The target is a thioredoxin-like fold domain-containing protein from Gammaproteobacteria.

Target sequence: MKKITVYGSGCAACHKLKKLVENLIKENNVTAEVQYSDNFAEMAKLGILSVPAIAIDGQVKSSGSIPKRDEILKWLI

Starting nanobody, numbered sequentially along the chain: QVQLVESGGGLVQAGGSLRLSCTASGYSVSRMAMAWYRQAPGKERELVAAIFINGNTSYADSVKGRFTISRDNTKNTVSLQMDSLKPEDTAVYYCNAIARFPGRTPAEEFWGQGTQVTVSS

The predicted pose of the binder on its target:
């Protein structure tokens, strides 16, 4: 089971990314846990300097922008 | 070596305003994610506001609408404008920065010494 964390500041783009990930998981029947974190200290440990960001199983895949759906799907499957 | 120095703390009456400044040396504030934390006696340090490299900001729910974080690249400072201050805002305020240096794998974290803010009722 994949653990997905969306990092954000509460901004519109941050919520958009979380929703996009949730929708992709549902639409593709992916077994994953999705969390949203605004924990700046956690972001610091991961070297996340821009939001929104997405990490999968502890590995940062993107920061500072919303990735395209196809990119996110590749990380999920 | 990155160093952070806070200023602007003090004593203020409830409903008043203060502006905290954090001056960085050794690296540009434009290349760091920066934050203000605060710690009241007997409490854990908590995030107050953050500003990311891409300009996005984040605020604790307790300060939204009253506090504004901003960055001045010319002065190499990050500031926290604090309006409509309340006694529960009384704390030591700390400047924090996160930087990623070329050729260094983990990001590095830096802290200022803290500045006291006291809000009287």
């Amino acid at each position: 089971m994949k653990k997905i964390t969306v990092y954000g500041s509460g901004c519109a783009a941050c919520h958009k990314l979380k929703k996009l990930v949730e929708n992709l998981i549902k639409e593709n029947n992916v077994t994953a846990e999705v969390q949203y974190s605004d924990n700046f200290a956690e972001m610091a440990k991961l070297g996340i300097l821009s939001v929104p960001a997405i990490a999968i199983d502890g590995q940062v895949k993107s920061s500072g922008s919303i990735p395209k759906r196809d990119e996110i799907l590749k990380w999920l499957i | 070596q990155v160093q952070l120095v806070e200023s602007g703390g003090g004593l203020v009456q409830a409903g008043g305003s203060l502006r905290l400044s954090c001056t960085a040396s050794g690296y540009s504030v434009s290349r760091m994610a920066m934050a203000w934390y605060r710690q009241a006696p007997g409490k854990e340090r908590e995030l107050v506001a953050a500003i990311f490299i891409n300009g996005n900001t984040s605020y604790a729910d307790s300060v939204k609408g009253r506090f504004t974080i901003s960055r001045d690249n010319t002065k190499n400072t990050v500031s926290l404008q604090m309006d409509s201050l309340k006694p529960e805002d009384t704390a030591v305020y700390y400047c924090n920065a996160i930087a990623r240096f070329p050729g260094r794998t983990p990001a590095e974290e830096f802290w200022g010494q803290g500045t006291q803010v006291t809000v009287s009722s």

Every structure and binding effect described here is computed, and none is measured.

## Mutant 1

Is p.Arg31Gly predicted to bind the target more poorly than the baseline, here the starting nanobody?

No, it is predicted to be an equivalent binder. Arg31 in CDR1 only grazes target Leu49, as does glycine, so the long, charged side chain appears to add little.

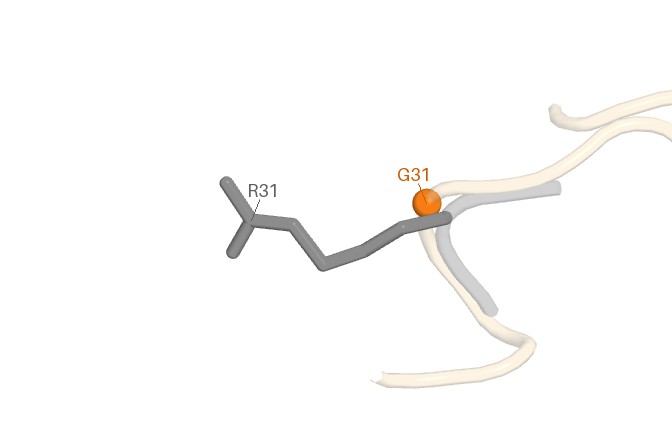
The p.Arg31Gly site, old side chain gray and new orange, with no target residue (blue in these close-ups) near enough to draw. Only one of the repeated predictions is pictured each time, with dashes for its possible hydrogen bonds; the text follows the consensus of the predictions, so the two can differ.

## Mutant 2

Is predicted binding impaired by p.Ala33Tyr?

Yes, severely. Ala33 in CDR1 rests against target Phe40 and Leu49, whereas the tyrosine mutant yields no reliable model of the complex. A phenol ring probably cannot fit where a methyl group sat.

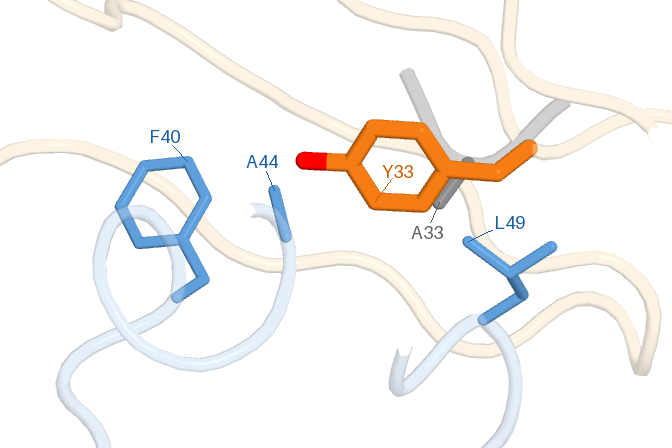
Substitution p.Ala33Tyr with target Phe40, Ala44 and Leu49.

## Mutant 3

Would p.Ile53Leu be a gain or a loss for modelled binding?

Neither one. Both side chains at this CDR2 position lie against target Leu49, and the backbone-to-backbone hydrogen bond with that residue persists. Either hydrophobic isomer seems to serve.

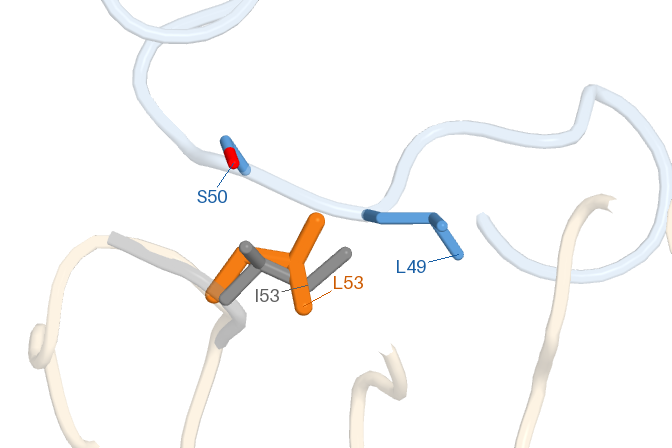
Substitution p.Ile53Leu beside target Leu49 and Ser50.

## Mutant 4

In your view, does p.Asn54Thr help or hurt predicted binding?

Seemingly neither; it is a wash. Asn54 in CDR2 contacts target Ser50 and hydrogen-bonds to the backbone of Val51, while threonine only brushes both. That bond appears dispensable in this baseline.

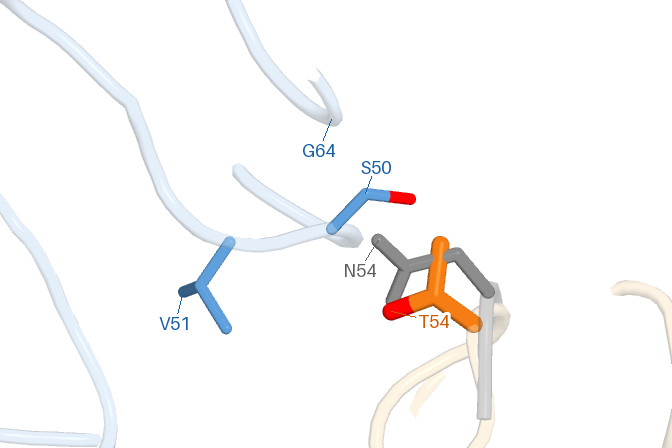
Substitution p.Asn54Thr near target Ser50, Val51 and Gly64.

## Mutant 5

What happens to computed binding when the nanobody carries p.Arg100Asn?

It probably stays level. Arg100 in CDR3 hydrogen-bonds to the backbone of target Gly47. Asparagine also bonds there and adds contact with Leu49, suggesting that a positive charge is unnecessary.

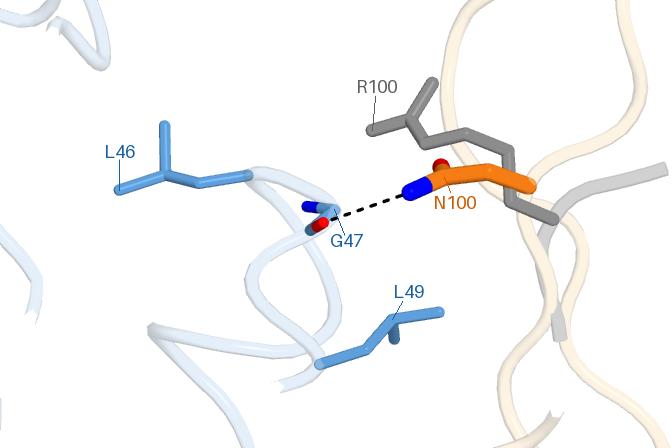
Substitution p.Arg100Asn with target Leu46, Gly47 and Leu49.

## Mutant 6

Is p.Ile53Val bad news for binding?

No, good news: predicted binding rises, and this mutant becomes the baseline. Valine retains isoleucine's packing and backbone hydrogen bond with target Leu49, while neighboring binder Asn54 gains a backbone hydrogen bond to target Ser50. Being one carbon smaller than isoleucine or leucine, valine may let CDR2 settle better against this target loop.

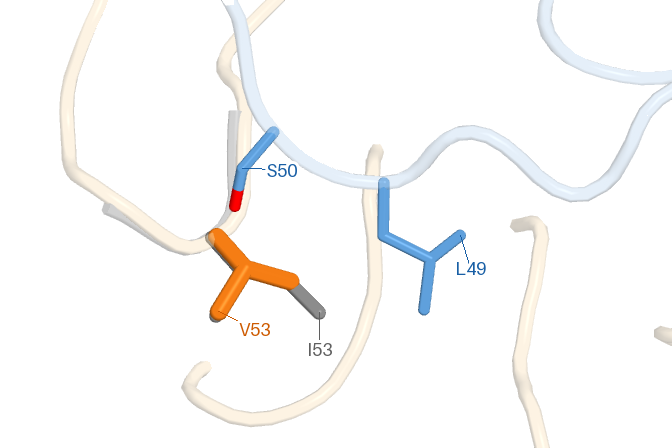
Substitution p.Ile53Val beside target Leu49 and Ser50.

## Mutant 7

Is p.Phe52Tyr expected to be a poorer binder than the baseline, which now has Val53?

No, an equivalent one. Phe52 in CDR2 spans the target's helical Phe40 and Met43 and its loop residues Leu49, Ser50 and Val51. Tyrosine keeps the aromatic ring and all these contacts, and its hydroxyl brings no evident benefit.

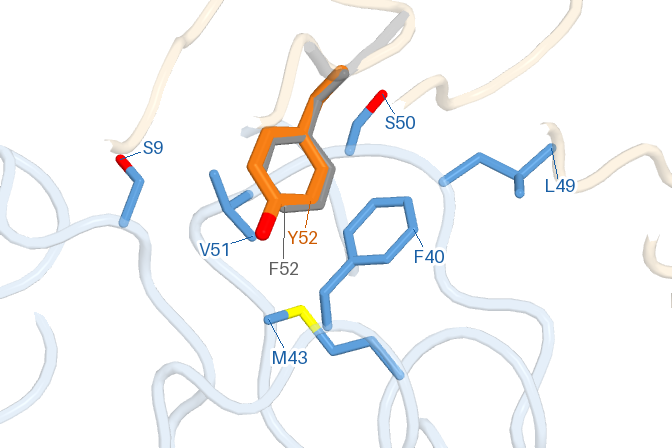
Substitution p.Phe52Tyr among target Phe40, Met43, Leu49, Ser50 and Val51.

## Mutant 8

Is modelled binding impaired by p.Ala50Gly?

Yes, it is impaired. Ala50 in CDR2 presses on target Phe40, which glycine scarcely reaches. The binder's framework Tyr37 also loses Phe40, and its Ser58 loses target Ser9. Removing the methyl group probably leaves a gap and loosens the surrounding fit.

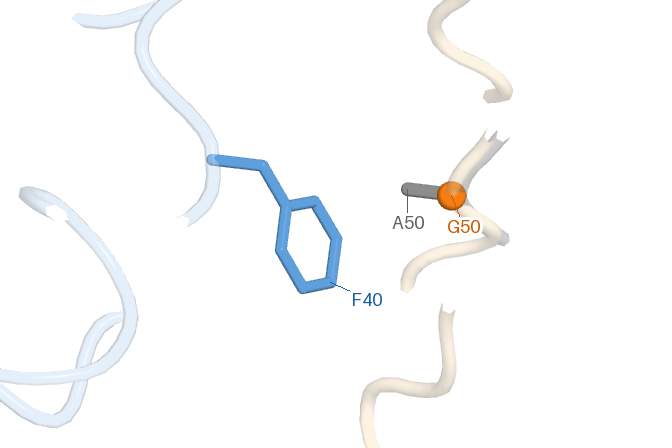
Substitution p.Ala50Gly next to target Phe40.

## Mutant 9

Would p.Phe52Met be a gain or a loss for binding?

A predicted loss. Methionine keeps phenylalanine's contacts with target Phe40, Leu49, Ser50 and Val51 but misses Met43, and binder Ser58 parts from target Ser9. A flexible hydrophobic chain seems to fill this space less well than a flat ring.

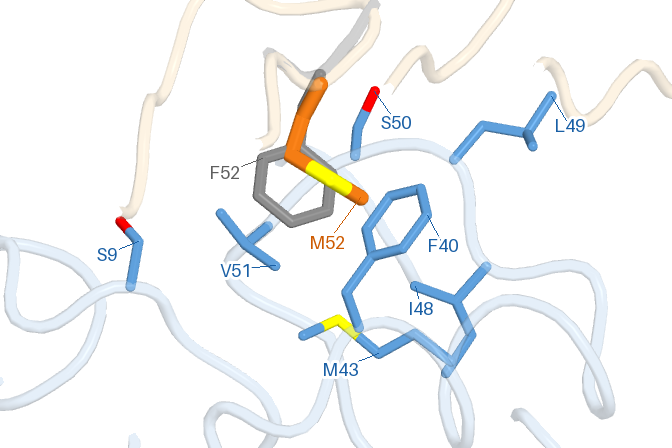
Substitution p.Phe52Met among target Ser9, Phe40, Met43, Leu49, Ser50 and Val51.

## Mutant 10

Would you expect p.Phe52Gln to help or hurt binding?

Seemingly it hurts, and the predicted loss is large. No dependable bound arrangement emerges, so new contacts cannot be read. A polar amide is probably a poor replacement for a ring lying among target Phe40, Met43 and Leu49.

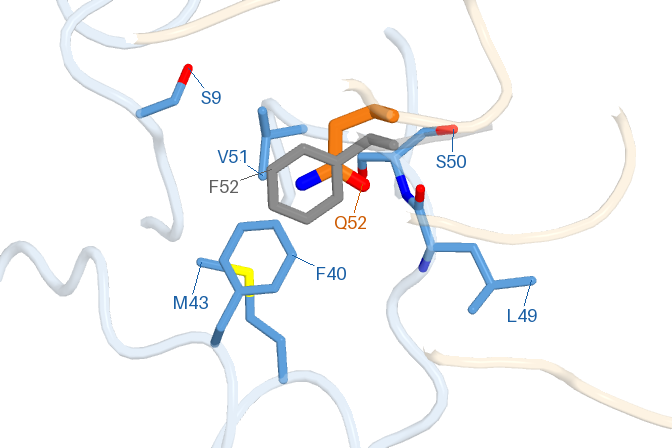
Substitution p.Phe52Gln with target Phe40, Met43, Leu49, Ser50 and Val51.

## Mutant 11

What happens to predicted binding when p.Ala33Tyr is made on the Val53 baseline?

It deteriorates sharply. Alanine's packing against target Phe40 and Leu49 again gives way to a complex that cannot be modelled with confidence. Shortening residue 53 apparently makes no room for tyrosine here.

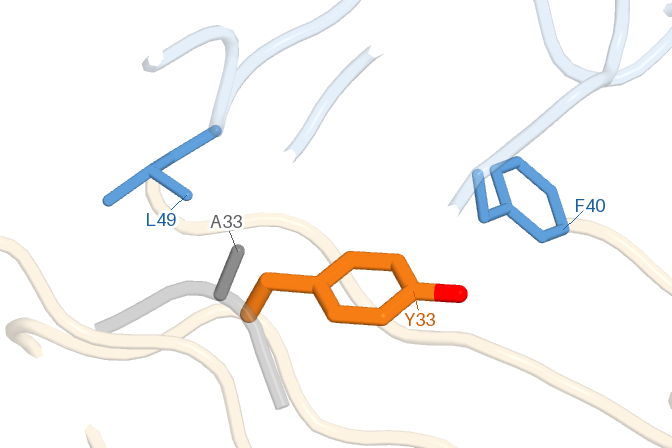
Substitution p.Ala33Tyr beside target Phe40 and Leu49.

## Mutant 12

Does p.Phe52Ile spell trouble for binding?

Yes, predicted binding suffers badly, and no trustworthy placement on the target is found. Isoleucine is hydrophobic, but it is short and branches next to the backbone. It probably cannot bridge the target's helix and loop as phenylalanine does.

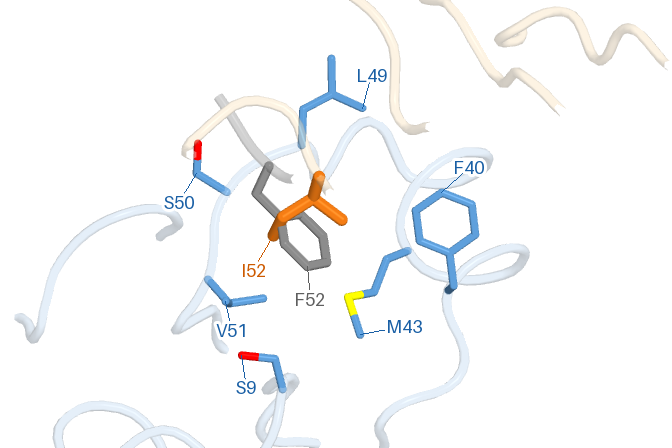
Substitution p.Phe52Ile among target Phe40, Met43, Leu49, Ser50 and Val51.

## Mutant 13

Is p.Arg31Lys predicted to be a poorer binder than the baseline?

No, it is equivalent. Lysine, like arginine, makes only glancing contact with target Leu49. Together with the glycine mutant, this suggests that neither length nor charge matters much here.

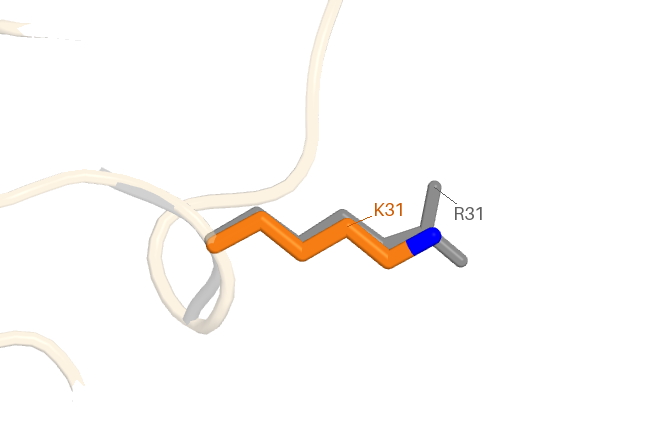
Substitution p.Arg31Lys, with no target residue close enough to show.

## Mutant 14

Is computed binding impaired by p.Ile98Val?

Not at all; it is enhanced, and Val98 joins Val53 in the baseline. Both side chains at this CDR3 position meet target Phe40, Ala44 and Leu49, while binder Arg100 loses its hydrogen bond to target Gly47. These contacts do not explain the gain, though a smaller side chain may ease crowding.

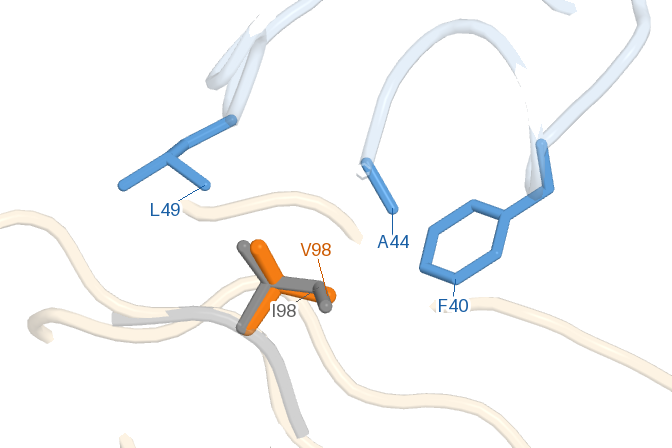
Substitution p.Ile98Val against target Phe40, Ala44 and Leu49.

## Mutant 15

Would p.Ala35Phe be a gain or a loss for predicted binding?

A large loss. Like alanine, phenylalanine at this CDR1 position touches target Phe40, but binder Ala33, Ala50 and Val98 all lose their hold on that residue. The added ring likely occupies the hollow that otherwise receives the target's ring.

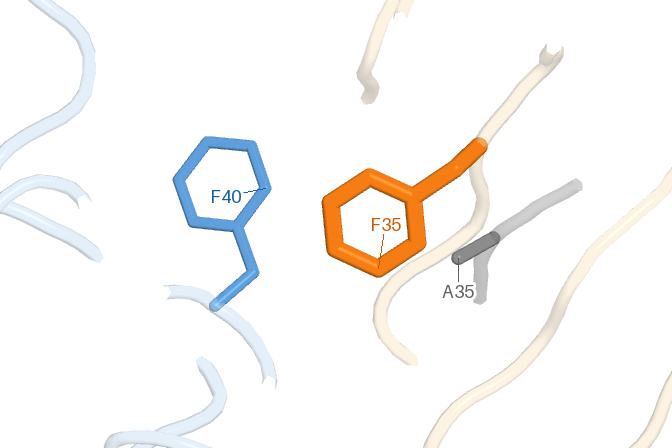
Substitution p.Ala35Phe next to target Phe40.

## Mutant 16

How would you judge p.Ala33Leu, as a gain or a loss for modelled binding?

Seemingly a loss. Leucine keeps alanine's contacts with target Phe40 and Leu49, yet binder Val98 separates from Phe40. Bulk again looks like the problem, with leucine costing less than the larger tyrosine.

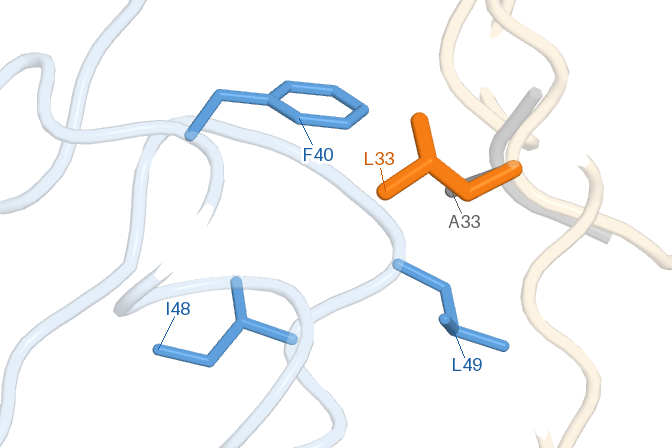
Substitution p.Ala33Leu with target Phe40, Ile48 and Leu49.

## Mutant 17

What happens to computed binding when the nanobody carries p.Val98Phe?

It probably deteriorates. Phenylalanine retains target Phe40 and Ala44 and reaches Ala41 and Lys45, but gives up valine's contact with Leu49. The ring seems too large to nestle between helix and loop, so touching more residues does not mean fitting better.

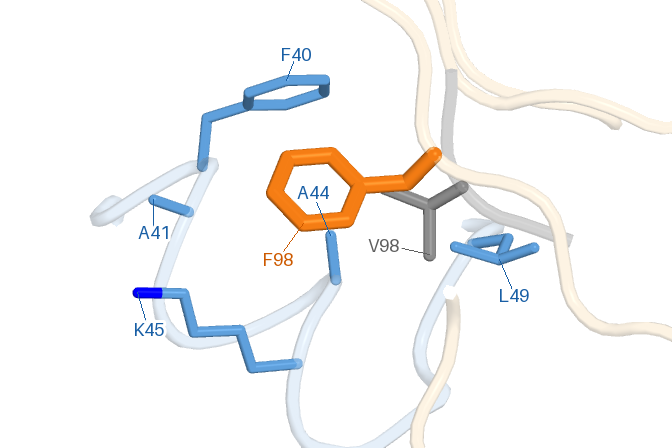
Substitution p.Val98Phe with target Phe40, Ala41, Ala44, Lys45 and Leu49.

## Mutant 18

Is p.Phe52Thr bad news for binding?

Yes, predicted binding falls steeply. Threonine still meets target Phe40, Ser50 and Val51 but loses Met43 and Leu49. Binder Val98 leaves Phe40, and Asn54 loses its backbone hydrogen bond to Ser50. New hydrogen bonds, from binder Asn56 to target Ser9 and from Arg100 to the Gly47 backbone, apparently cannot make up for the missing ring.

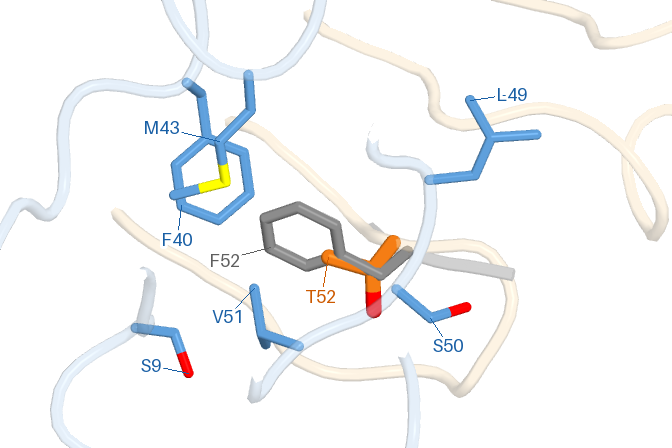
Substitution p.Phe52Thr among target Ser9, Phe40, Met43, Leu49, Ser50 and Val51.

## Mutant 19

Is p.Arg100Trp expected to bind more poorly than the baseline?

Yes, far more poorly. In this baseline Arg100 lies against target Gly47 and Leu49, whereas tryptophan only skims Leu49. The rigid indole probably cannot follow the loop as the slimmer arginine or, on the starting design, asparagine can.

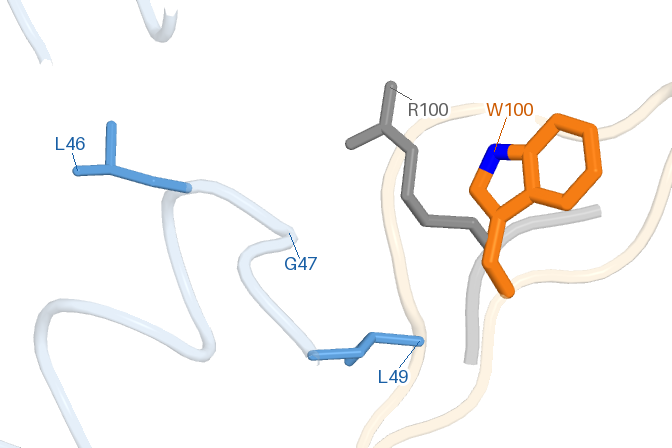
Substitution p.Arg100Trp near target Leu46, Gly47 and Leu49.

## The design and its target

The best design carries p.Ile53Val/p.Ile98Val. It is predicted to bind far better than the starting nanobody, with moderate confidence in the modelled interface.

Final sequence: QVQLVESGGGLVQAGGSLRLSCTASGYSVSRMAMAWYRQAPGKERELVAAIFVNGNTSYADSVKGRFTISRDNTKNTVSLQMDSLKPEDTAVYYCNAVARFPGRTPAEEFWGQGTQVTVSS

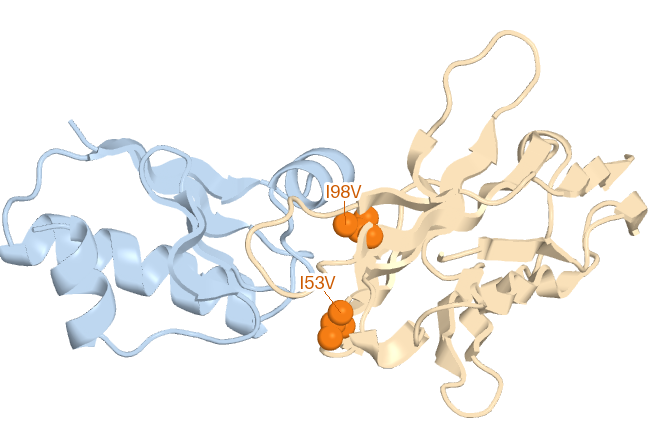
The final complex, target pale blue and nanobody pale orange, with the Val53 and Val98 side chains as orange spheres.

The predictions favor a binder that leaves room for the target's Phe40 and fits closely against Leu49. Binder Ala33, Ala35, Ala50 and Val98 surround Phe40, along with framework Tyr37 and Leu47, which are never varied. Alanine is preferred to the larger residues tried at 33 and 35, and to glycine at 50. At 98, valine does better than isoleucine or phenylalanine.

Binder position 52 calls for an aromatic ring, phenylalanine or tyrosine, to span the target's helix and loop. Valine is favored at 53, where the backbone pairs with target Leu49. Binder Asn54 and Asn56 hydrogen-bond to that loop, although threonine is tolerated at 54 in the starting design. Position 31 appears permissive, and position 100 accepts arginine or, in the starting design, asparagine.

The models argue against adding bulk around target Phe40, removing the methyl group at 50, losing the ring at 52 and placing tryptophan at 100. On this target, close hydrophobic fit appears to count for more than extra hydrogen bonds.